# Nanobody mutations against a dynein light chain

The target is a dynein light chain from Cyclophyllidea.

Target sequence: MGDERIINIQTDMTDDRRQDMEQIVADAARTSGLSNIRAIASTVKSECDSRYGGNWHCHVGDFFGSSFPYEANTYFYAEMSNICVLVYKYL

Starting nanobody, numbered sequentially along the chain: QVQLAETGGGLVQPGGARTLSCAASESITSFNGMGWYRQAPGKPRELVAEISRDGSTNYGDSLKGRFTISRDNAANTVNLQMNNLAPEDTALYYCNALVPGDPGQAIYWGQGTQVTVSS

Predicted starting complex, target first:
């Protein structure tokens, strides 16, 4: 199987939104390629802004710590191959 | 999940006073802070008042002196005393809570309570 699996999900999202986010992230990675982390981040943010409105943020990398204020029920973190994807809404 | 419920809105005469209350579904002593925001039609949501865990307060620029935020840990509420109300204070008033999370801090909002100051 050549598809990318999203693992180690940490989120406060509802189940419906979590399932949406998994699909958004997987589609962004498939379209952009896993090495193009800036394109993945930009695509995920744009799709979230379009679907949910507001100011969404996305960070993609292989190793980082983070601490940030976020709207409740909008935090999503996951791993896919060698990269970590962090999504949340703030402001 | 934290739930916030605002009460105390309604119609008020100019120069009048009103107290808004925000009840939380979890103990507010565990929060990093709570606050009140307001939004008038066609305008962005703006800070009215906020109170930190240590009791420090901060107010919106045009509101100091007329509005007072306070916290009642026993009642599990945060309150906004509004005095000398004017038509410009007409807005939907929202309570929020800054809840420690992993990672960082989750922001919860209430549904809002309408305050209408007659012209």
């Amino acid at each position: 199987m050549g598809d990318e699996r999203i693992i180690n999900i940490q989120t406060d999202m509802t189940d419906d939104r979590r399932q949406d986010m998994e699909q958004i992230v997987a589609d962004a990675a498939r379209t952009s390629g896993l090495s193009n982390i800036r394109a993945i981040a930009s695509t995920v943010k744009s799709e979230c802004d379009s679907r949910y409105g507001g100011n969404w943020h996305c960070h993609v990398g292989d190793f980082f710590g983070s601490s940030f204020p976020y709207e409740a029920n909008t935090y999503f973190y996951a791993e896919m191959s060698n990269i970590c994807v962090l999504v949340y809404k703030y402001l | 999940q934290v739930q916030l419920a605002e009460t105390g809105g309604g119609l008020v005469q100019p120069g009048g006073a009103r107290t808004l209350s925000c009840a939380a579904s979890e103990s507010i002593t565990s929060f990093n802070g709570m606050g009140w925001y307001r939004q008038a039609p066609g305008k962005p949501r703006e800070l009215v008042a906020e109170i930190s865990r240590d009791g420090s307060t901060n107010y919106g620029d045009s509101l100091k002196g007329r509005f007072t935020i306070s916290r009642d840990n026993a009642a599990n509420t945060v309150n906004l005393q509004m005095n000398n109300l004017a038509p410009e204070d007409t807005a939907l008033y929202y309570c929020n809570a800054l809840v420690p999370g992993d990672p960082g801090q989750a922001i919860y909002w209430g549904q809002g309570t309408q305050v209408t100051v007659s012209s």

None of these binders has been made or tested, so every structure and every effect on binding is a computed prediction.

## Step 1: Y108R

We begin in the nanobody's CDR3 loop with Y108R, and predicted binding is sharply reduced. Tyr108 rests against the target's Ala72, whereas with arginine the model cannot place the nanobody reliably. A flexible, charged chain may be a poor substitute for a ring beside that small nonpolar residue.

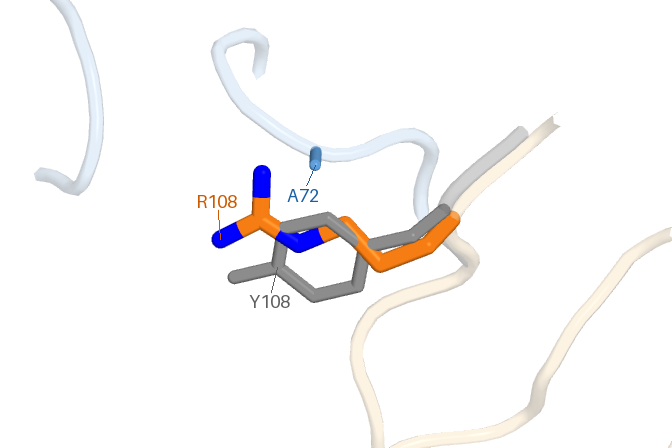
Y108R beside Ala72, with the old side chain in gray, the new one in orange and the target's residues in blue. Each close-up shows one of several predicted models, with close polar atoms joined by dashes; the text goes by what most predictions agree on, which may be fewer bonds.

## Step 2: A106F

A106F, again made in the starting design, is predicted to bind far more weakly. Ala106 nestles against the target's Tyr70 and Ala72, and phenylalanine leaves no dependable arrangement of the complex. A rigid ring is probably hard to fit here.

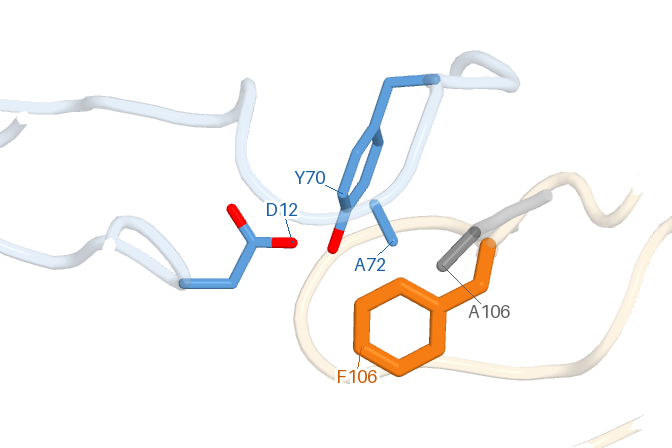
A106F near the target's Asp12, Tyr70 and Ala72.

## Step 3: G104S

With G104S, the modelled interface deteriorates badly. Gly104 only grazes the target's Ser67 and Phe68, yet serine makes the whole placement uncertain. Why would so small a change matter? Glycine may allow a close approach, or a backbone bend, that other residues cannot manage.

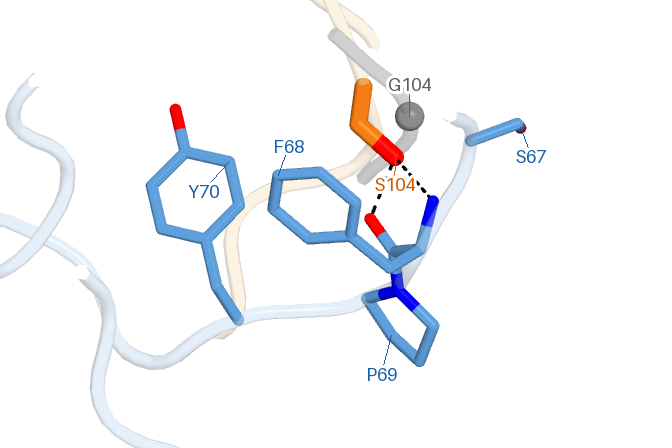
G104S alongside target residues Ser67 to Tyr70.

## Step 4: D102W

Next comes D102W, which is predicted to bind more tightly. Asp102 hardly reaches the target's Tyr75. Tryptophan lies against Tyr75 and Tyr77 and hydrogen-bonds to Gln10, a plausible use of its broad ring and polar NH. The binder's Pro103 also gains a backbone hydrogen bond to the target's Ser66 and contact with Leu86. We carry Trp102 forward.

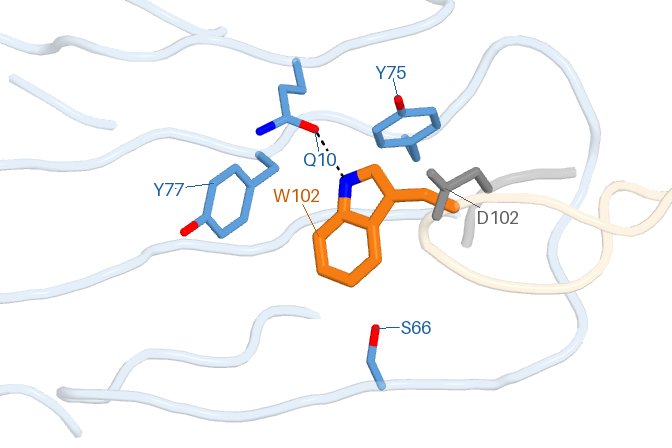
D102W with the target's Gln10, Ser66, Tyr75 and Tyr77.

## Step 5: P103T

Adding P103T reduces predicted binding. Pro103 sits among the target's Phe68, Tyr70, Tyr75 and Leu86. Threonine hydrogen-bonds to the backbone of Ser66 and Ser67 but gives up Tyr70 and Leu86, while the binder's Trp102 exchanges contact with Tyr77 for Thr11 and Tyr70. The new polar bonds apparently do not repay the lost nonpolar contact, so proline stays.

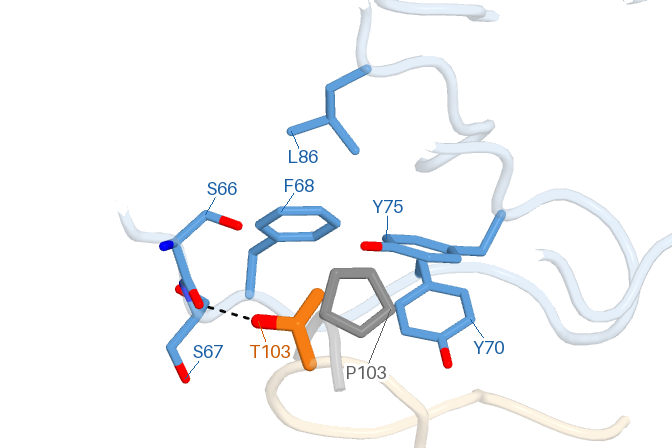
P103T among the target's Ser66, Ser67, Phe68, Tyr70, Tyr75 and Leu86.

## Step 6: Q105E

Q105E leaves predicted binding essentially unchanged. Both glutamine and glutamate pair with the target's Phe68 and Tyr70 through backbone hydrogen bonds, which may be why the charge matters little. The binder's Trp102 loses Tyr77, and Pro103 loses Ser66 and Leu86, at no evident cost. We keep Gln105.

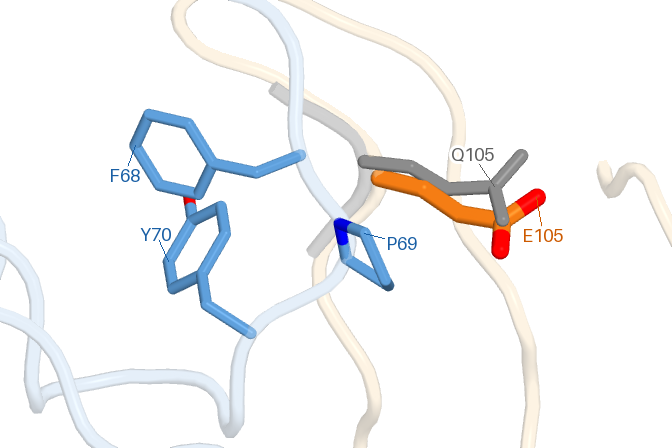
Q105E beside the target's Phe68, Pro69 and Tyr70.

## Step 7: G104L

G104L is much less likely to bind, by the model, than the best design so far. Glycine skims the target's Ser67, Phe68 and Tyr70, but with leucine no convincing complex emerges. A nonpolar side chain seems no more welcome than serine.

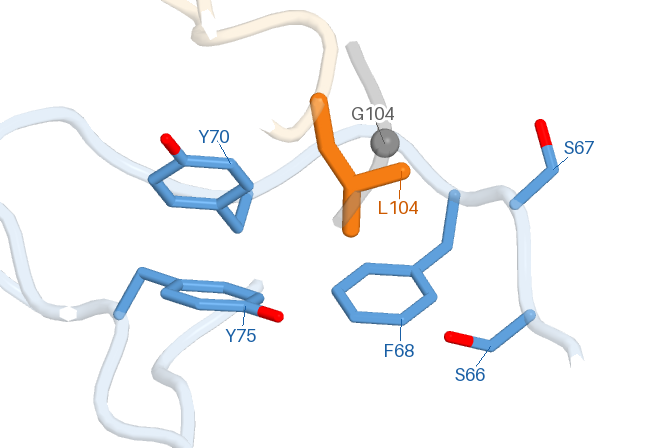
G104L near the target's Ser66, Ser67, Phe68, Tyr70 and Tyr75.

## Step 8: W102N/P103H

Now take W102N/P103H: the modelled interface deteriorates. Asn102 has no lasting contact to replace those of tryptophan. His103 touches and hydrogen-bonds to the target's Gln10 and Tyr75, but loses proline's contacts with Ser66, Phe68, Tyr70 and Leu86. Either mutation could be responsible, and neither is kept.

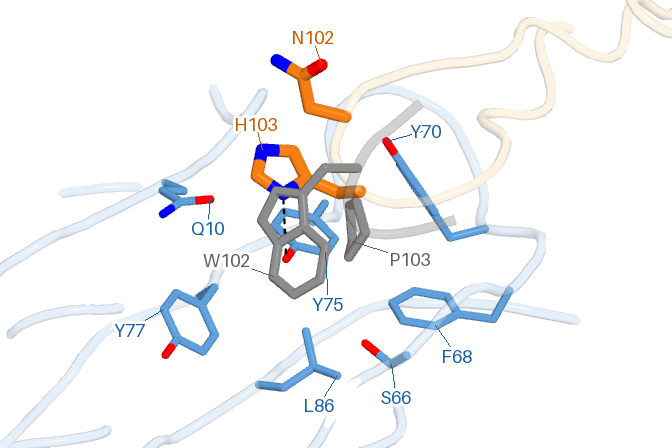
W102N/P103H with target residues including Gln10, Phe68, Tyr70, Tyr75 and Tyr77.

## Step 9: P103W

P103W improves predicted binding. Like proline, tryptophan contacts the target's Tyr70 and Tyr75, but it trades Ser66, Phe68 and Leu86 for Gln10, Thr11 and Asp12, with a hydrogen bond to Gln10. Bridging the tyrosines and that loop seems to outweigh the binder's Trp102 leaving Tyr75 and Tyr77. The design with both tryptophans becomes the best so far.

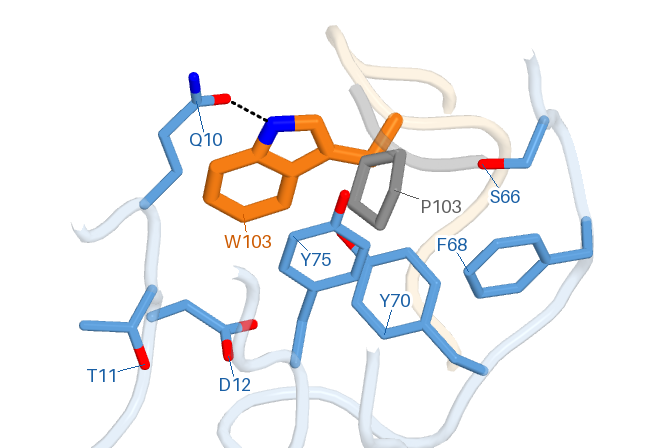
P103W with target residues including Gln10, Thr11, Asp12, Tyr70 and Tyr75.

## Step 10: Q105L

The Q105L variant is predicted to bind more weakly. Leucine keeps glutamine's backbone bonds to the target's Phe68 and Tyr70 and its contact with Pro69, so the contacts do not explain the decline. Perhaps this position prefers a polar side chain. We leave leucine behind.

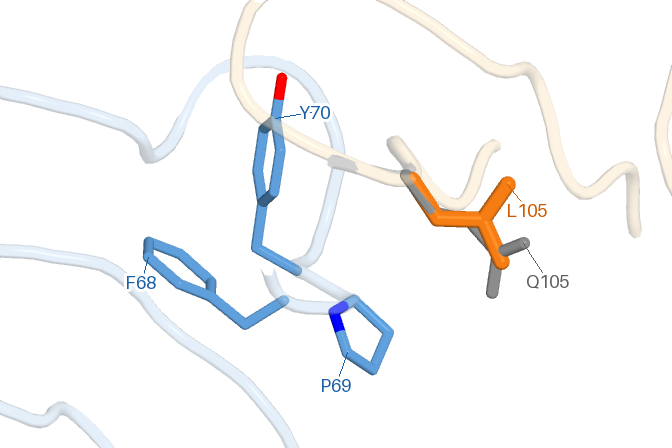
Q105L next to the target's Phe68, Pro69 and Tyr70.

## Step 11: Q105E/I107L

With Q105E/I107L, the modelled interface improves. Glu105 reproduces glutamine's contacts. Leu107 retains the backbone bonds to the target's Tyr70 and Ala72 and the contact with Tyr90, while its side chain moves from Tyr70 to Glu71 and Leu91.

Since Q105E made little difference in step 6, leucine's different branching may be what helps. That was another background, however, and I107L is never tried alone. Both mutations go forward.

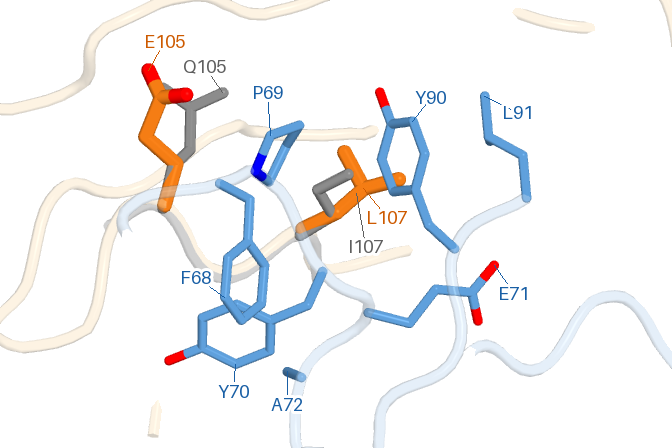
Q105E/I107L along target residues Phe68 to Ala72, with Tyr90 and Leu91.

## Step 12: G104V

On this new background, G104V greatly reduces predicted binding. Glycine's light touch on the target's Ser67 and Phe68 gives way to an unreliable placement of the nanobody. Valine branches right beside the backbone, which would be awkward in either a tight space or a sharp bend.

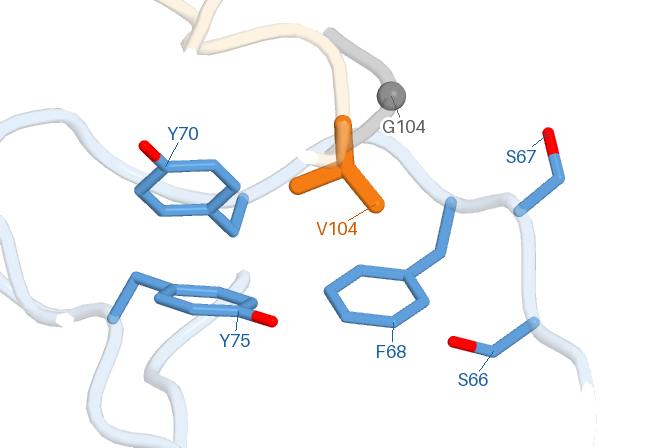
G104V with the target's Ser66, Ser67, Phe68, Tyr70 and Tyr75.

## Step 13: W103L/G104F

The W103L/G104F variant is predicted to bind much more weakly. It removes the ring linking the target's Gln10 loop to Tyr70 and Tyr75, and adds one beside Ser67 and Phe68. No trustworthy complex results. Losing glycine could be enough, judging by earlier steps, but we cannot separate the two mutations.

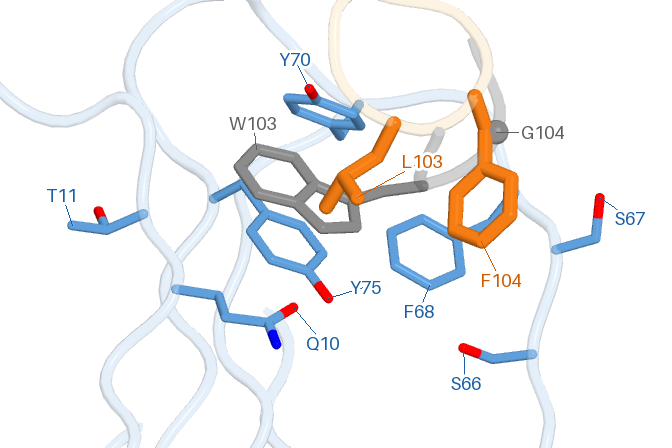
W103L/G104F among target residues including Gln10, Ser67, Phe68, Tyr70 and Tyr75.

## Step 14: W103P

What about restoring proline with W103P? Predicted binding is reduced. Proline contacts the target's Phe68, Tyr70 and Tyr75 but loses Gln10, Thr11 and Asp12. The binder's Trp102 picks up contact with Gln10 and Tyr75, apparently without making up the difference. This agrees with step 9, and Trp103 stays.

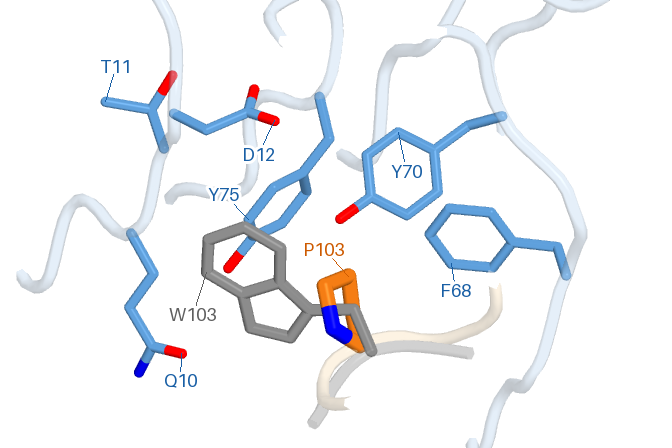
W103P with the target's Gln10, Thr11, Asp12, Phe68, Tyr70 and Tyr75.

## Step 15: G104A

G104A makes the modelled interface deteriorate severely. Alanine touches more of the target than glycine does, meeting Phe68, Tyr70 and Tyr75. But its neighbours give ground: Trp103 loses its packing with the target's Tyr70, Glu105 with Pro69, and Leu107 with Tyr90. Even a methyl group seems to disturb how the loop sits.

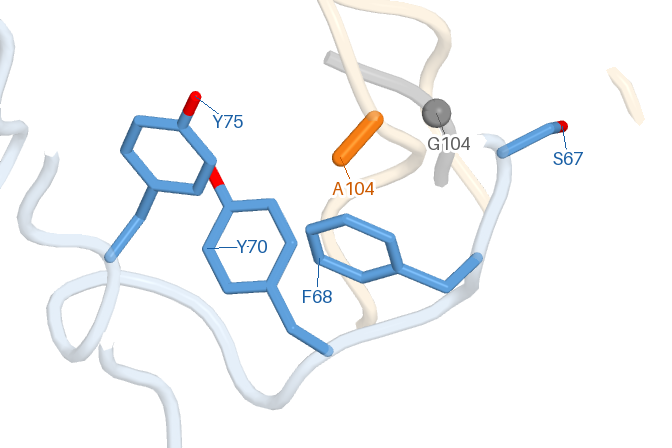
G104A beside the target's Ser67, Phe68, Tyr70 and Tyr75.

## Step 16: G104K

By the model, G104K is far less likely to bind. Where glycine brushes the target's Ser67 and Phe68, lysine leaves the docking unresolved. Small, nonpolar and charged replacements have all fared poorly, which suggests the trouble is having a side chain at all.

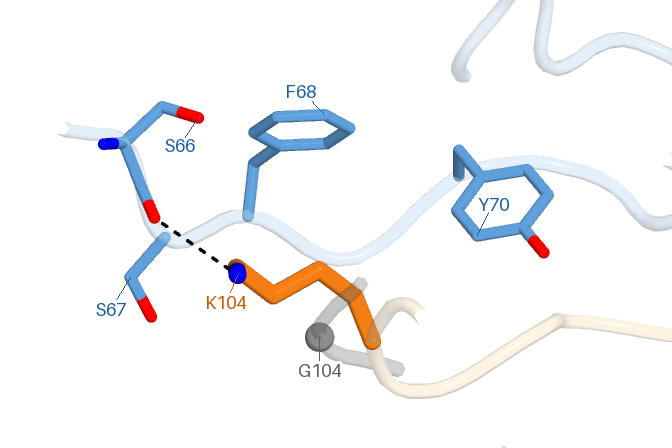
G104K near the target's Ser66, Ser67, Phe68 and Tyr70.

## Step 17: L98Q

Earlier in CDR3, L98Q lowers predicted binding. Leu98 has only marginal contact with the target's Pro69, and glutamine has none that persists. The binder's Trp103 gains a backbone bond to Phe68, and Leu107 shifts from Glu71 to Pro69 and Tyr70. These changes offer no clear explanation, though leucine may help support the loop. We retain it.

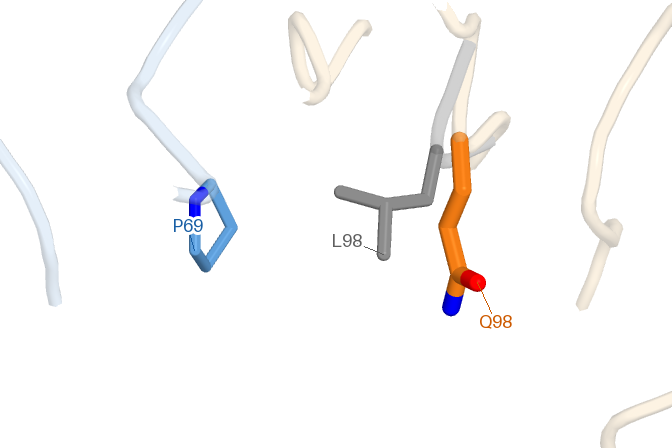
L98Q with the target's Pro69.

## Step 18: A106K/Y108I

A106K/Y108I is predicted to bind more weakly than the best design so far. Lys106 keeps alanine's contacts with the target's Tyr70 and Ala72, so a longer, flexible chain can apparently fit. Ile108 scarcely reaches Ala72, where tyrosine sat firmly. The missing ring is a plausible cause, but lysine may contribute, and neither mutation is kept.

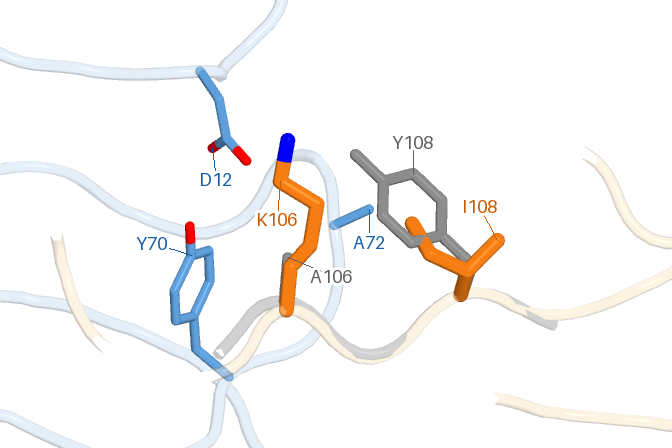
A106K/Y108I near the target's Asp12, Tyr70 and Ala72.

## Step 19: G104D/L107P

For G104D/L107P, predicted binding drops steeply, and the model finds no credible placement. Aspartate replaces the sensitive glycine. Proline lacks the backbone NH that Leu107 can offer when pairing with the target's Tyr70 and Ala72, and it removes the side chain reaching Glu71, Tyr90 and Leu91. Either could account for the result.

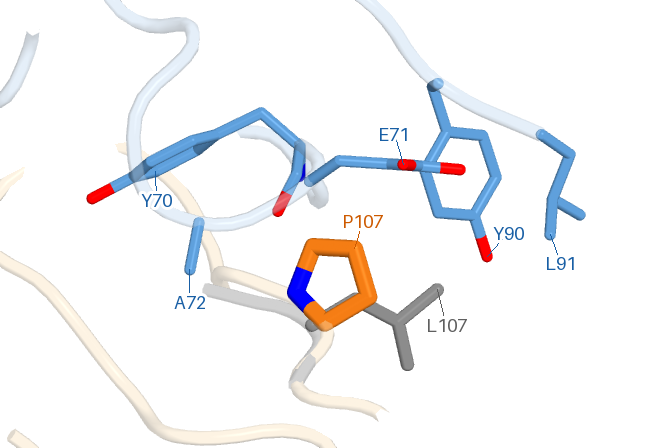
L107P with the target's Tyr70, Glu71, Ala72, Tyr90 and Leu91, the variant laid onto the earlier design's pose.

## The resulting design

The best design overall comes from step 11 and carries D102W/P103W/Q105E/I107L. It is predicted to bind much more tightly than the starting nanobody, although confidence in its modelled interface is only moderate.

Final sequence: QVQLAETGGGLVQPGGARTLSCAASESITSFNGMGWYRQAPGKPRELVAEISRDGSTNYGDSLKGRFTISRDNAANTVNLQMNNLAPEDTALYYCNALVPGWWGEALYWGQGTQVTVSS

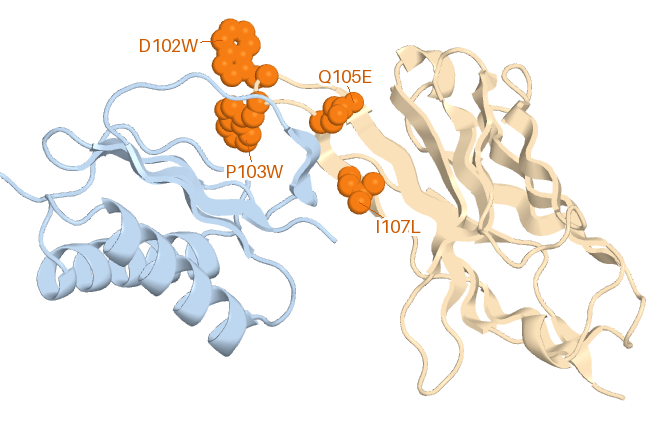
The whole final complex, with the target in pale blue, the binder in pale orange and side chains that differ from the start as orange spheres.

## What this target wants

The predictions favor a CDR3 whose backbone, at positions 105 and 107, pairs with the target from Phe68 to Ala72. At 105, glutamine or glutamate does better than leucine. At 107, leucine, adopted together with Glu105, reaches the target's Tyr90 and Leu91, and the framework's Trp109 also rests against Leu91.

They favor tryptophan at 103, spanning the target's Gln10 loop, Tyr70 and Tyr75. Tryptophan at 102 helps when introduced, though it is not among the main contacts in the end. Leu98, the small Ala106 and the aromatic Tyr108 are best retained.

The predictions argue against glutamine at 98, phenylalanine at 106 and arginine at 108, and chemistry cautions against proline at 107. Most consistently, they favor glycine at 104: it makes almost no contact, yet every variant that replaces it is predicted to bind far more weakly.